# Tuning a nanobody against an Arm DNA-binding domain

The target was an Arm DNA-binding domain-containing protein from Gammaproteobacteria, possibly just one domain of it. The site centred on a helix near the C-terminus, with neighbouring strand and loop residues. All structures and binding effects here are model predictions, not experimental findings.

Target sequence: MAITDAWLRATQGKPYKGKPEVTHRDGLGVRVSPKGKITWIYRVIYLSKPIKMKLGEYPAMKMRDALRERDKKAELVMLGVDPRVGVNLS

Starting nanobody: QVQLQESGGGLVQAGGSLRLSCAASGTTSRRVVPGWYRQAPGKERELVAGILYLGMTIYADSVKGRFTISRDNAKNTVYLQMNSLKPEDTAVYYCAVYARGLIIFGDFDRYWGQGTQVTVSS

Predicted complex (target, then binder):
């Protein structure tokens, strides 16, 4: 299942009765509150354990931004770094 | 299939400098994220420095300000400039790359070099 821009616009800030978490792809998805607050979530395996982290909130963070943040976190995992902790990127 | 060859290791006095090189050969159609790692006797291998796909760099706290990772894409080579070396930096240094896209399960192909010894005398 893939999340679309149209769905995000239609869902944001409105009463929501759907699934509390909706998957996009490759570990990216959203959490949606009953009042339609949309939070970008990334799920990945790190050191053999599933982990989950918040990337940001829609609409301040759009799909394109969420994909970029997901990519950064994934590359930290590939290097062996915990993506949930802050790192100084140069 | 990717093959990595490290060079530039050796014996150096404390306070000195070395530049490590990691030349890559072979083919991949996938995004690569290169890194330098080191392993001292009796210790686990640790990340020293890495380059994310968009060029951002990351360093272990113990080497920040002293080591610099860089790459030359035309030569398929990754460098580690090591300045102000300390005896604690003594280790076998390995370069590694992974050649796979985004992975939610953490399993990916990582390619390692054979390692190059760096010895820092007091």
């Amino acid at each position: 299942m893939a999340i679309t821009d149209a769905w995000l616009r239609a869902t944001q800030g409105k009463p929501y009765k759907g699934k509390p978490e909706v998957t996009h792809r490759d570990g990216l998805g959203v959490r949606v509150s009953p009042k339609g607050k949309i939070t970008w979530i990334y799920r990945v395996i790190y050191l053999s354990k599933p982990i989950k982290m918040k990337l940001g909130e829609y609409p301040a963070m759009k799909m394109r931004d969420a994909l970029r943040e997901r990519d950064k976190k994934a590359e930290l995992v590939m290097l062996g770094v915990d993506p949930r902790v802050g790192v100084n990127l140069s | 299939q990717v093959q990595l060859q490290e060079s530039g290791g050796g014996l150096v006095q404390a306070g000195g400098s070395l530049r490590l090189s990691c030349a890559a050969s072979g083919t991949t159609s996938r995004r690569v994220v290169p890194g330098w790692y080191r392993q001292a006797p009796g210790k686990e291998r640790e990340l020293v420095a890495g380059i994310l796909y968009l060029g951002m760099t990351i360093y272990a706290d113990s080497v920040k300000g002293r080591f610099t990772i860089s790459r030359d894409n035309a030569k398929n080579t990754v460098y580690l400039q090591m300045n102000s070396l300390k005896p604690e930096d003594t280790a076998v240094y390995y370069c590694a790359v992974y050649a796979r896209g985004l992975i939610i399960f953490g399993d990916f192909d990582r390619y390692w070099g054979q390692g190059t010894q760096v010895t820092v005398s007091s």

Numbering is sequential along each chain, with no antibody scheme applied. Substitutions are always in the nanobody, and target residues are labelled as such. Each round was built on, and compared with, the best design so far, called the current lead.

## Round 1: Y53S + F105Y

The short version for Y53S + F105Y: likely better binding. In CDR2, S53 kept the backbone hydrogen bond to target E75 and added another, plausibly because a short hydroxyl side chain suits that carboxylate. In CDR3, Y105 lay against target I45 as phenylalanine had. Neither substitution was tested alone, and both were carried forward.

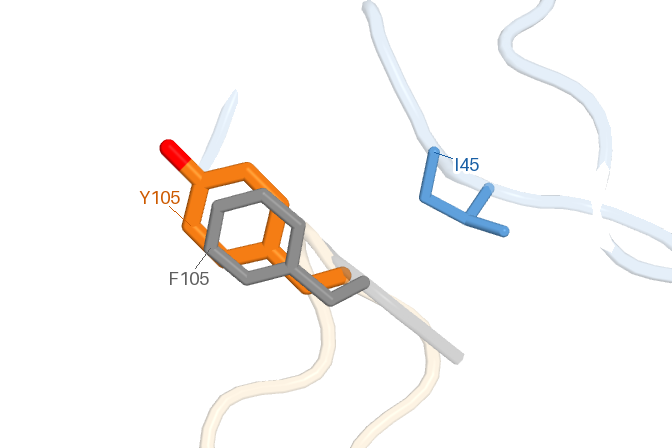
F105Y beside target I45, with the old side chain gray, the new one orange and target residues blue. Each close-up shows one of several predicted models, with close polar atoms joined by dashes; the text counts only contacts that most of the models share.

## Round 2: L52N

With L52N, binding was likely to be much poorer. This CDR2 leucine had rested against target E75, L76 and L89, whereas the variant had no reliable pose. Asparagine is similar in size but polar, so the position probably needed a hydrophobic side chain. The lead was unchanged.

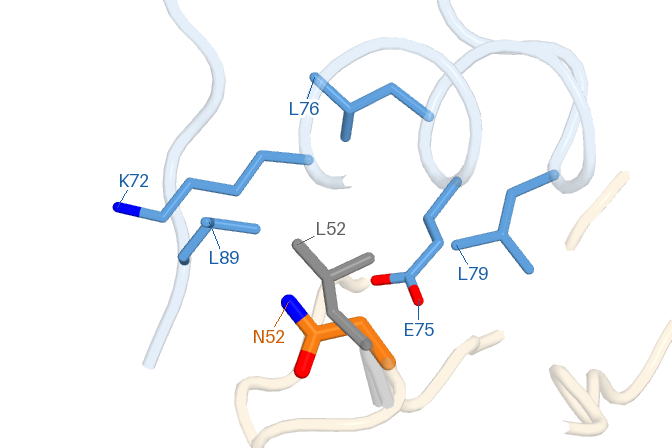
L52N with target K72, E75, L76, L79 and L89.

## Round 3: G50V + T57L

G50V + T57L hurt predicted binding badly and was dropped. In CDR2, G50 had grazed target L79, and T57 had formed a backbone-to-backbone hydrogen bond with target S90. The variant could not be placed with confidence. Valine may have crowded a space suited to glycine, though T57L could also have contributed.

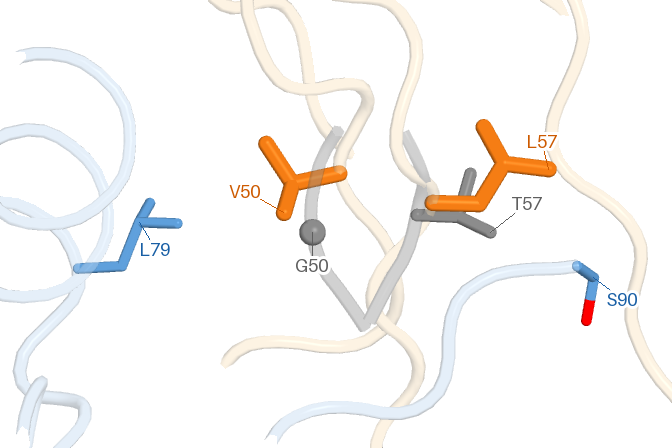
G50V + T57L with target L79 and S90.

## Round 4: I58L + F108Y

The short version for I58L + F108Y: binding was predicted to improve. CDR2 position 58 went from touching target V81, V87 and L89 to L89 alone, while Y108 in CDR3 kept phenylalanine's contact with target M78. Elsewhere, nanobody R31 gained a salt bridge to target D71, and nanobody I103 met target Y42. The benefit may have been indirect, and the pair became the current lead.

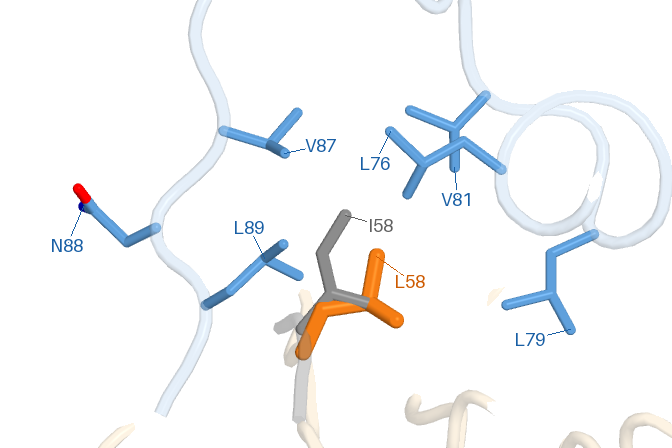
I58L with target L76, L79, V81, V87, N88 and L89.

## Round 5: T28I + Y98I

With T28I + Y98I, binding was expected to be comparable, so the lead stayed. CDR1 position 28 had no steady target contact either way. In CDR3, I98 still touched target M78 but lost tyrosine's hydrogen bond to its backbone and the contact with target L79. The nanobody's R31 salt bridge also went, suggesting that these interactions were dispensable.

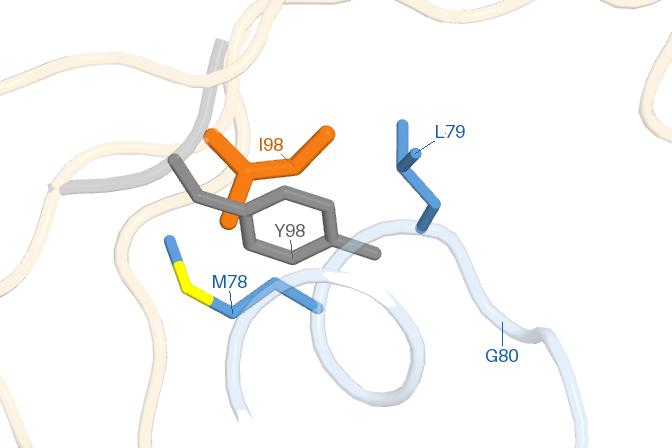
Y98I with target M78, L79 and G80.

## Round 6: R110W

The R110W change hurt predicted binding and was not kept. This CDR3 arginine had hydrogen-bonded to the backbone of target M78. Tryptophan instead lay across target M78, L79 and G80, while nanobody I103, I104 and Y108 lost contacts with target Y42, G27 and M78, respectively. A bulky ring was apparently a poor exchange for a flexible hydrogen-bond donor.

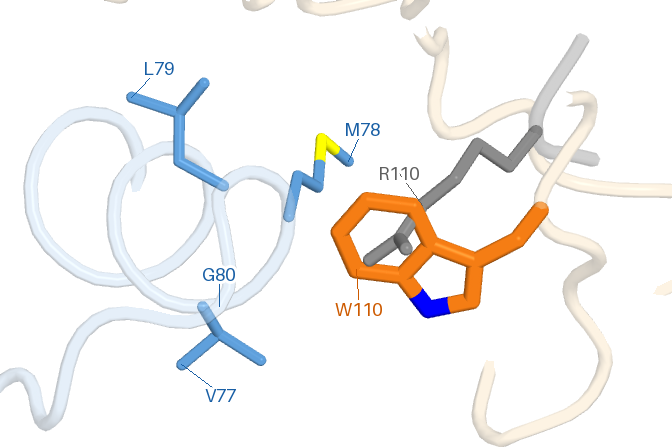
R110W with target V77, M78, L79 and G80.

## Round 7: S53D + I103V

The short version for S53D + I103V: likely far worse binding. D53 kept the backbone hydrogen bond to target E75 but replaced serine's extra bond with a nearby negative charge, a probable source of repulsion. CDR3 position 103 moved from target Y42 and A74 to D26, and nanobody R110 lost its hydrogen bond. Both substitutions were discarded.

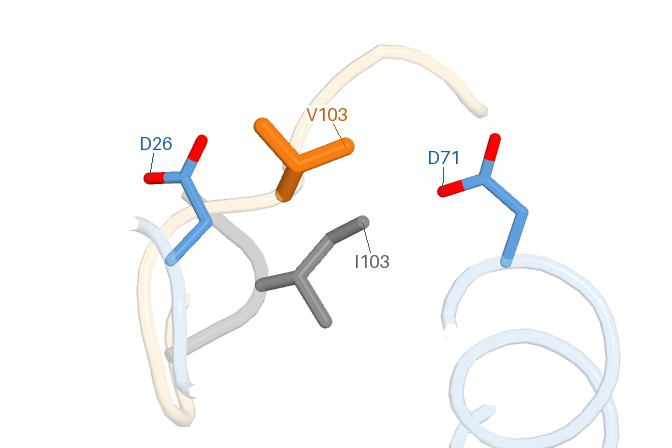
I103V near target D26 and D71, with the old binder laid onto the new pose.

## Round 8: L52T + Y108F

With L52T + Y108F, binding was likely to be far poorer, and neither was kept. Leucine had contacted target K72, E75 and L89, but threonine only brushed E75. F108 lost hold of target M78. Nanobody Y59 gained a contact with target S90, while the nanobody's L47 contact with target L79 and its T57 backbone bond disappeared. Since phenylalanine had served at 108 earlier, L52T was the likelier cause.

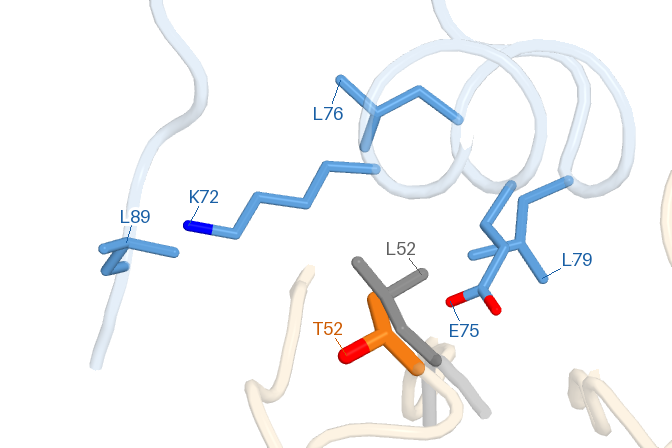
L52T with target K72, E75, L76, L79 and L89.

## Round 9: G50V + Y108L

G50V + Y108L sharply reduced predicted binding and was dropped. It added bulk beside target L79 and removed the aromatic ring against target M78, and no dependable pose emerged. Both G50V variants had now behaved this way, casting suspicion on valine without isolating it.

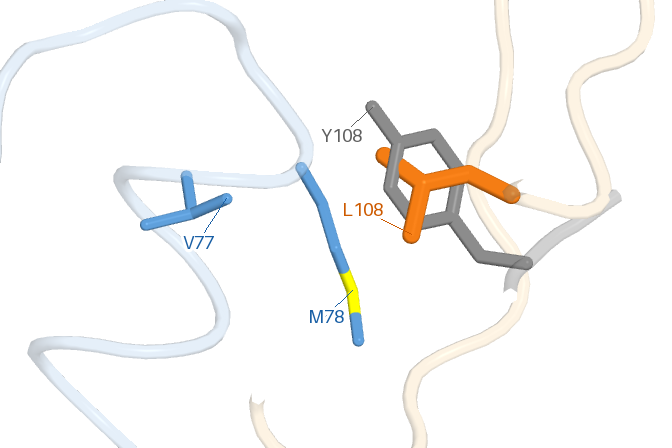
Y108L near target V77 and M78, with the variant laid onto the earlier design's pose.

## Round 10: G35Y + R100L

The short version for G35Y + R100L: likely worse binding. Where CDR1 glycine had skimmed target L79, Y35 pressed against it and hydrogen-bonded to target E75. CDR3 position 100, previously unengaged, reached target M78.

However, the pose shifted. Nanobody L54 met target K72, and nanobody Y59 and D61 bonded to target N88, but nanobody V33 lost target E75 and L79 and the R31 salt bridge broke. The added bulk may have displaced a better fit. The lead stayed.

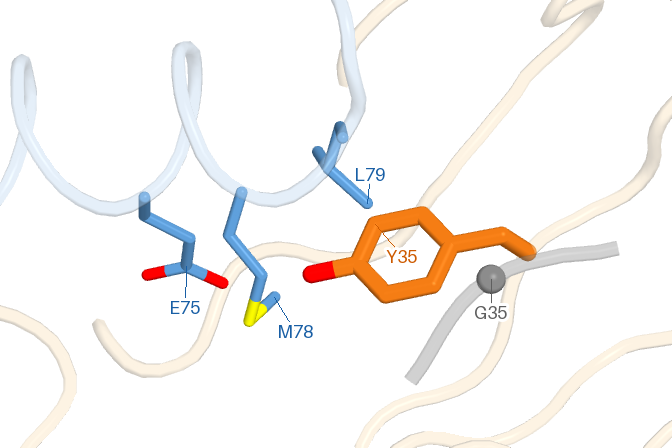
G35Y with target E75, M78 and L79.

## Round 11: I103V + I104V

With I103V + I104V, binding was likely to be similar, leaving the lead in place. In CDR3, V103 traded target Y42 for V77 and M78 while keeping A74. V104 retained target D26 and G27 and added a backbone-to-backbone hydrogen bond with target I45. This tolerance of I103V pointed toward S53D as the main problem in round 7.

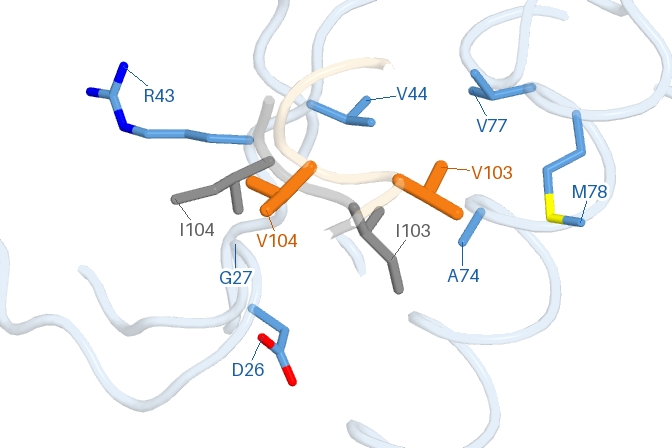
I103V + I104V with target D26, G27, R43, V44, A74, V77 and M78.

## Round 12: T57H + L58A

T57H + L58A weakened predicted binding and was not kept. H57 preserved the main-chain bond to target S90, but A58 only skimmed target L79, V87, N88 and L89, where leucine had sat firmly against L89. Other nanobody residues gained contacts with target L79 and N88 and lost those with D71, Y42 and G27. Alanine was probably too small for this hydrophobic patch, though histidine may have shared the blame.

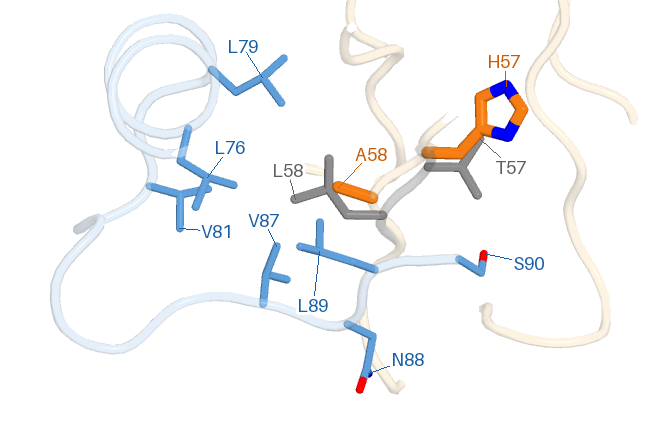
T57H + L58A with target L76, L79, V81, V87, N88, L89 and S90.

## Round 13: L54W + M56D

The short version for L54W + M56D: likely much worse binding. CDR2 position 54 switched from target R68 to K72 and E75, while D56 lost methionine's contacts with target K72 and L89. Nanobody L52 also lost target L89, and the R31 salt bridge and I103 contact with target Y42 went. A short, charged side chain presumably could not replace methionine's hydrophobic reach, although L54W was not tested separately. Both were dropped.

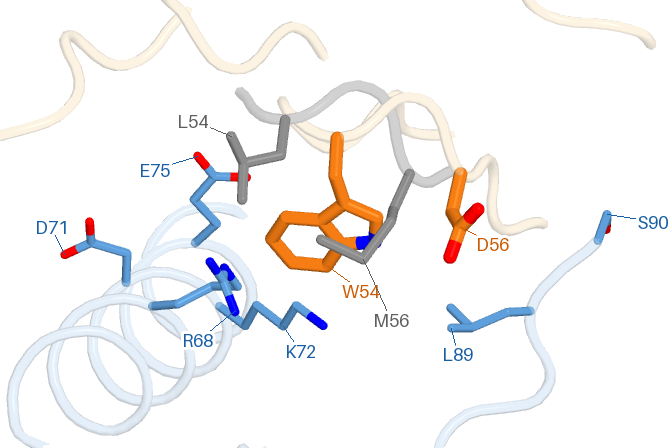
L54W + M56D with target R68, D71, K72, E75, L89 and S90.

## Round 14: V33P + Y98P

With V33P + Y98P, binding was likely to be better. In CDR1, P33 kept target E75 and L79 and added M78. P98 touched only target M78, giving up tyrosine's hydrogen bond and L79 contact.

CDR3 contacts also rearranged: L102 reached target D26 and R70, D107 bonded to the backbone of target L47, and I103 left target Y42 and A74. The nanobody's R31 salt bridge was lost. Proline restricts the backbone and may have favored a better-fitting loop shape. The pair became the current lead.

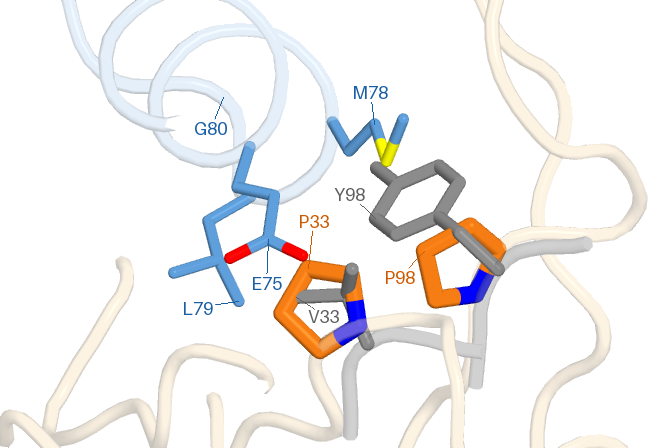
V33P + Y98P with target E75, M78, L79 and G80.

## Round 15: G106D

The G106D change hurt predicted binding and was discarded. Both residues made only glancing contact with target I45. Nanobody L102, however, swapped target D26 for M78, and nanobody D107 lost its bond to target L47. Glycine's flexibility may have supported the CDR3 shape behind those contacts.

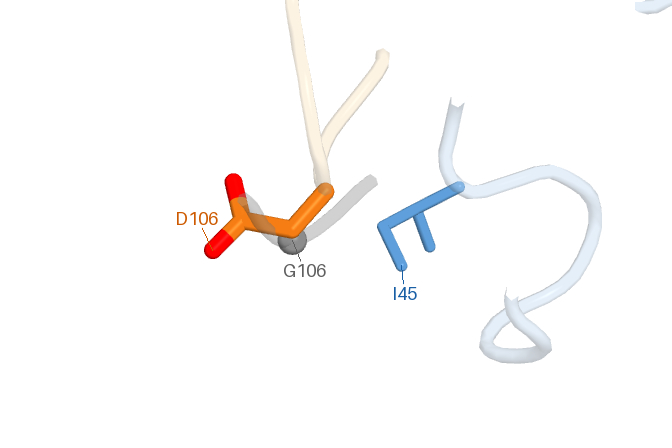
G106D beside target I45.

## Round 16: A99E

The short version for A99E: likely better binding, so it was kept. Neither residue at this CDR3 position made steady contact with the target, so the contacts did not explain the gain.

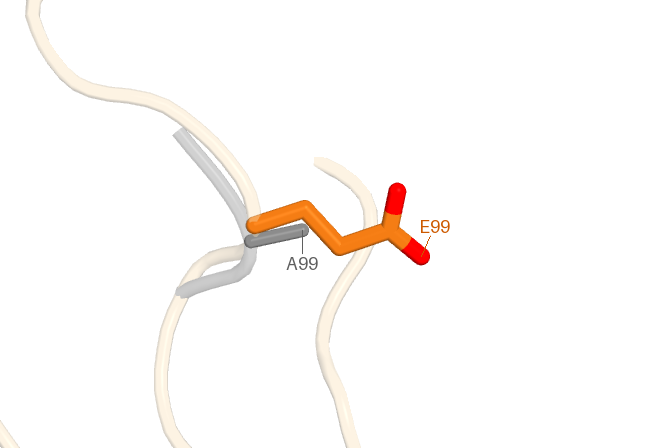
A99E, with no target residue close enough to be drawn.

## The final design and what the target wants

The best design carried V33P + Y53S + I58L + Y98P + A99E + F105Y + F108Y. It was predicted to bind far better than the start, with a confidently modelled interface.

Final nanobody: QVQLQESGGGLVQAGGSLRLSCAASGTTSRRVPPGWYRQAPGKERELVAGILSLGMTLYADSVKGRFTISRDNAKNTVYLQMNSLKPEDTAVYYCAVPERGLIIYGDYDRYWGQGTQVTVSS

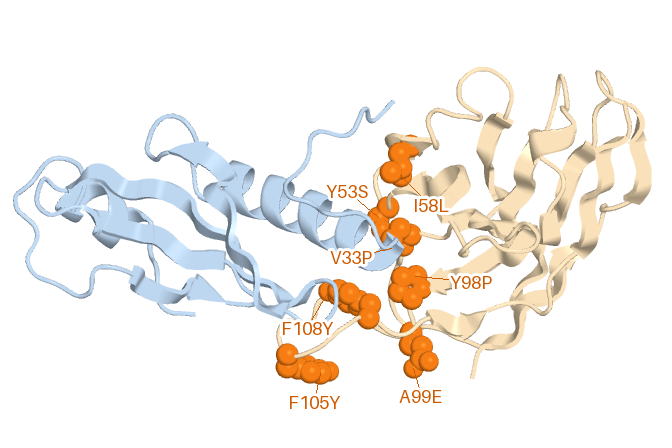
The final complex, with the target pale blue, the nanobody pale orange and side chains that differ from the start as orange spheres.

The predictions favored hydrophobic cover for target M78, L79 and L89. Nanobody P33, P98 and Y108 covered M78, nanobody P33 and L47 met L79, and nanobody L52, M56 and L58 surrounded L89. Leucine at 52 had the clearest support.

They also favored well-placed hydrogen bonds: a small, neutral S53 facing target E75, and nanobody Y37, R110 and T57 engaging the backbone of target L79, M78 and S90, respectively. At the edge, nanobody L102 and I104 rested against target D26, and nanobody D107 bonded to target L47 and S48.

The predictions argued against asparagine at nanobody position 52, tryptophan at 110 and aspartate at 106. Less certainly, because these came in pairs, they disfavored acids at 53 or 56, bulk at 35 or 50, and smaller side chains at 52 or 58. Overall, they favored preserving the hydrophobic core and its hydrogen bonds over adding contacts with larger side chains.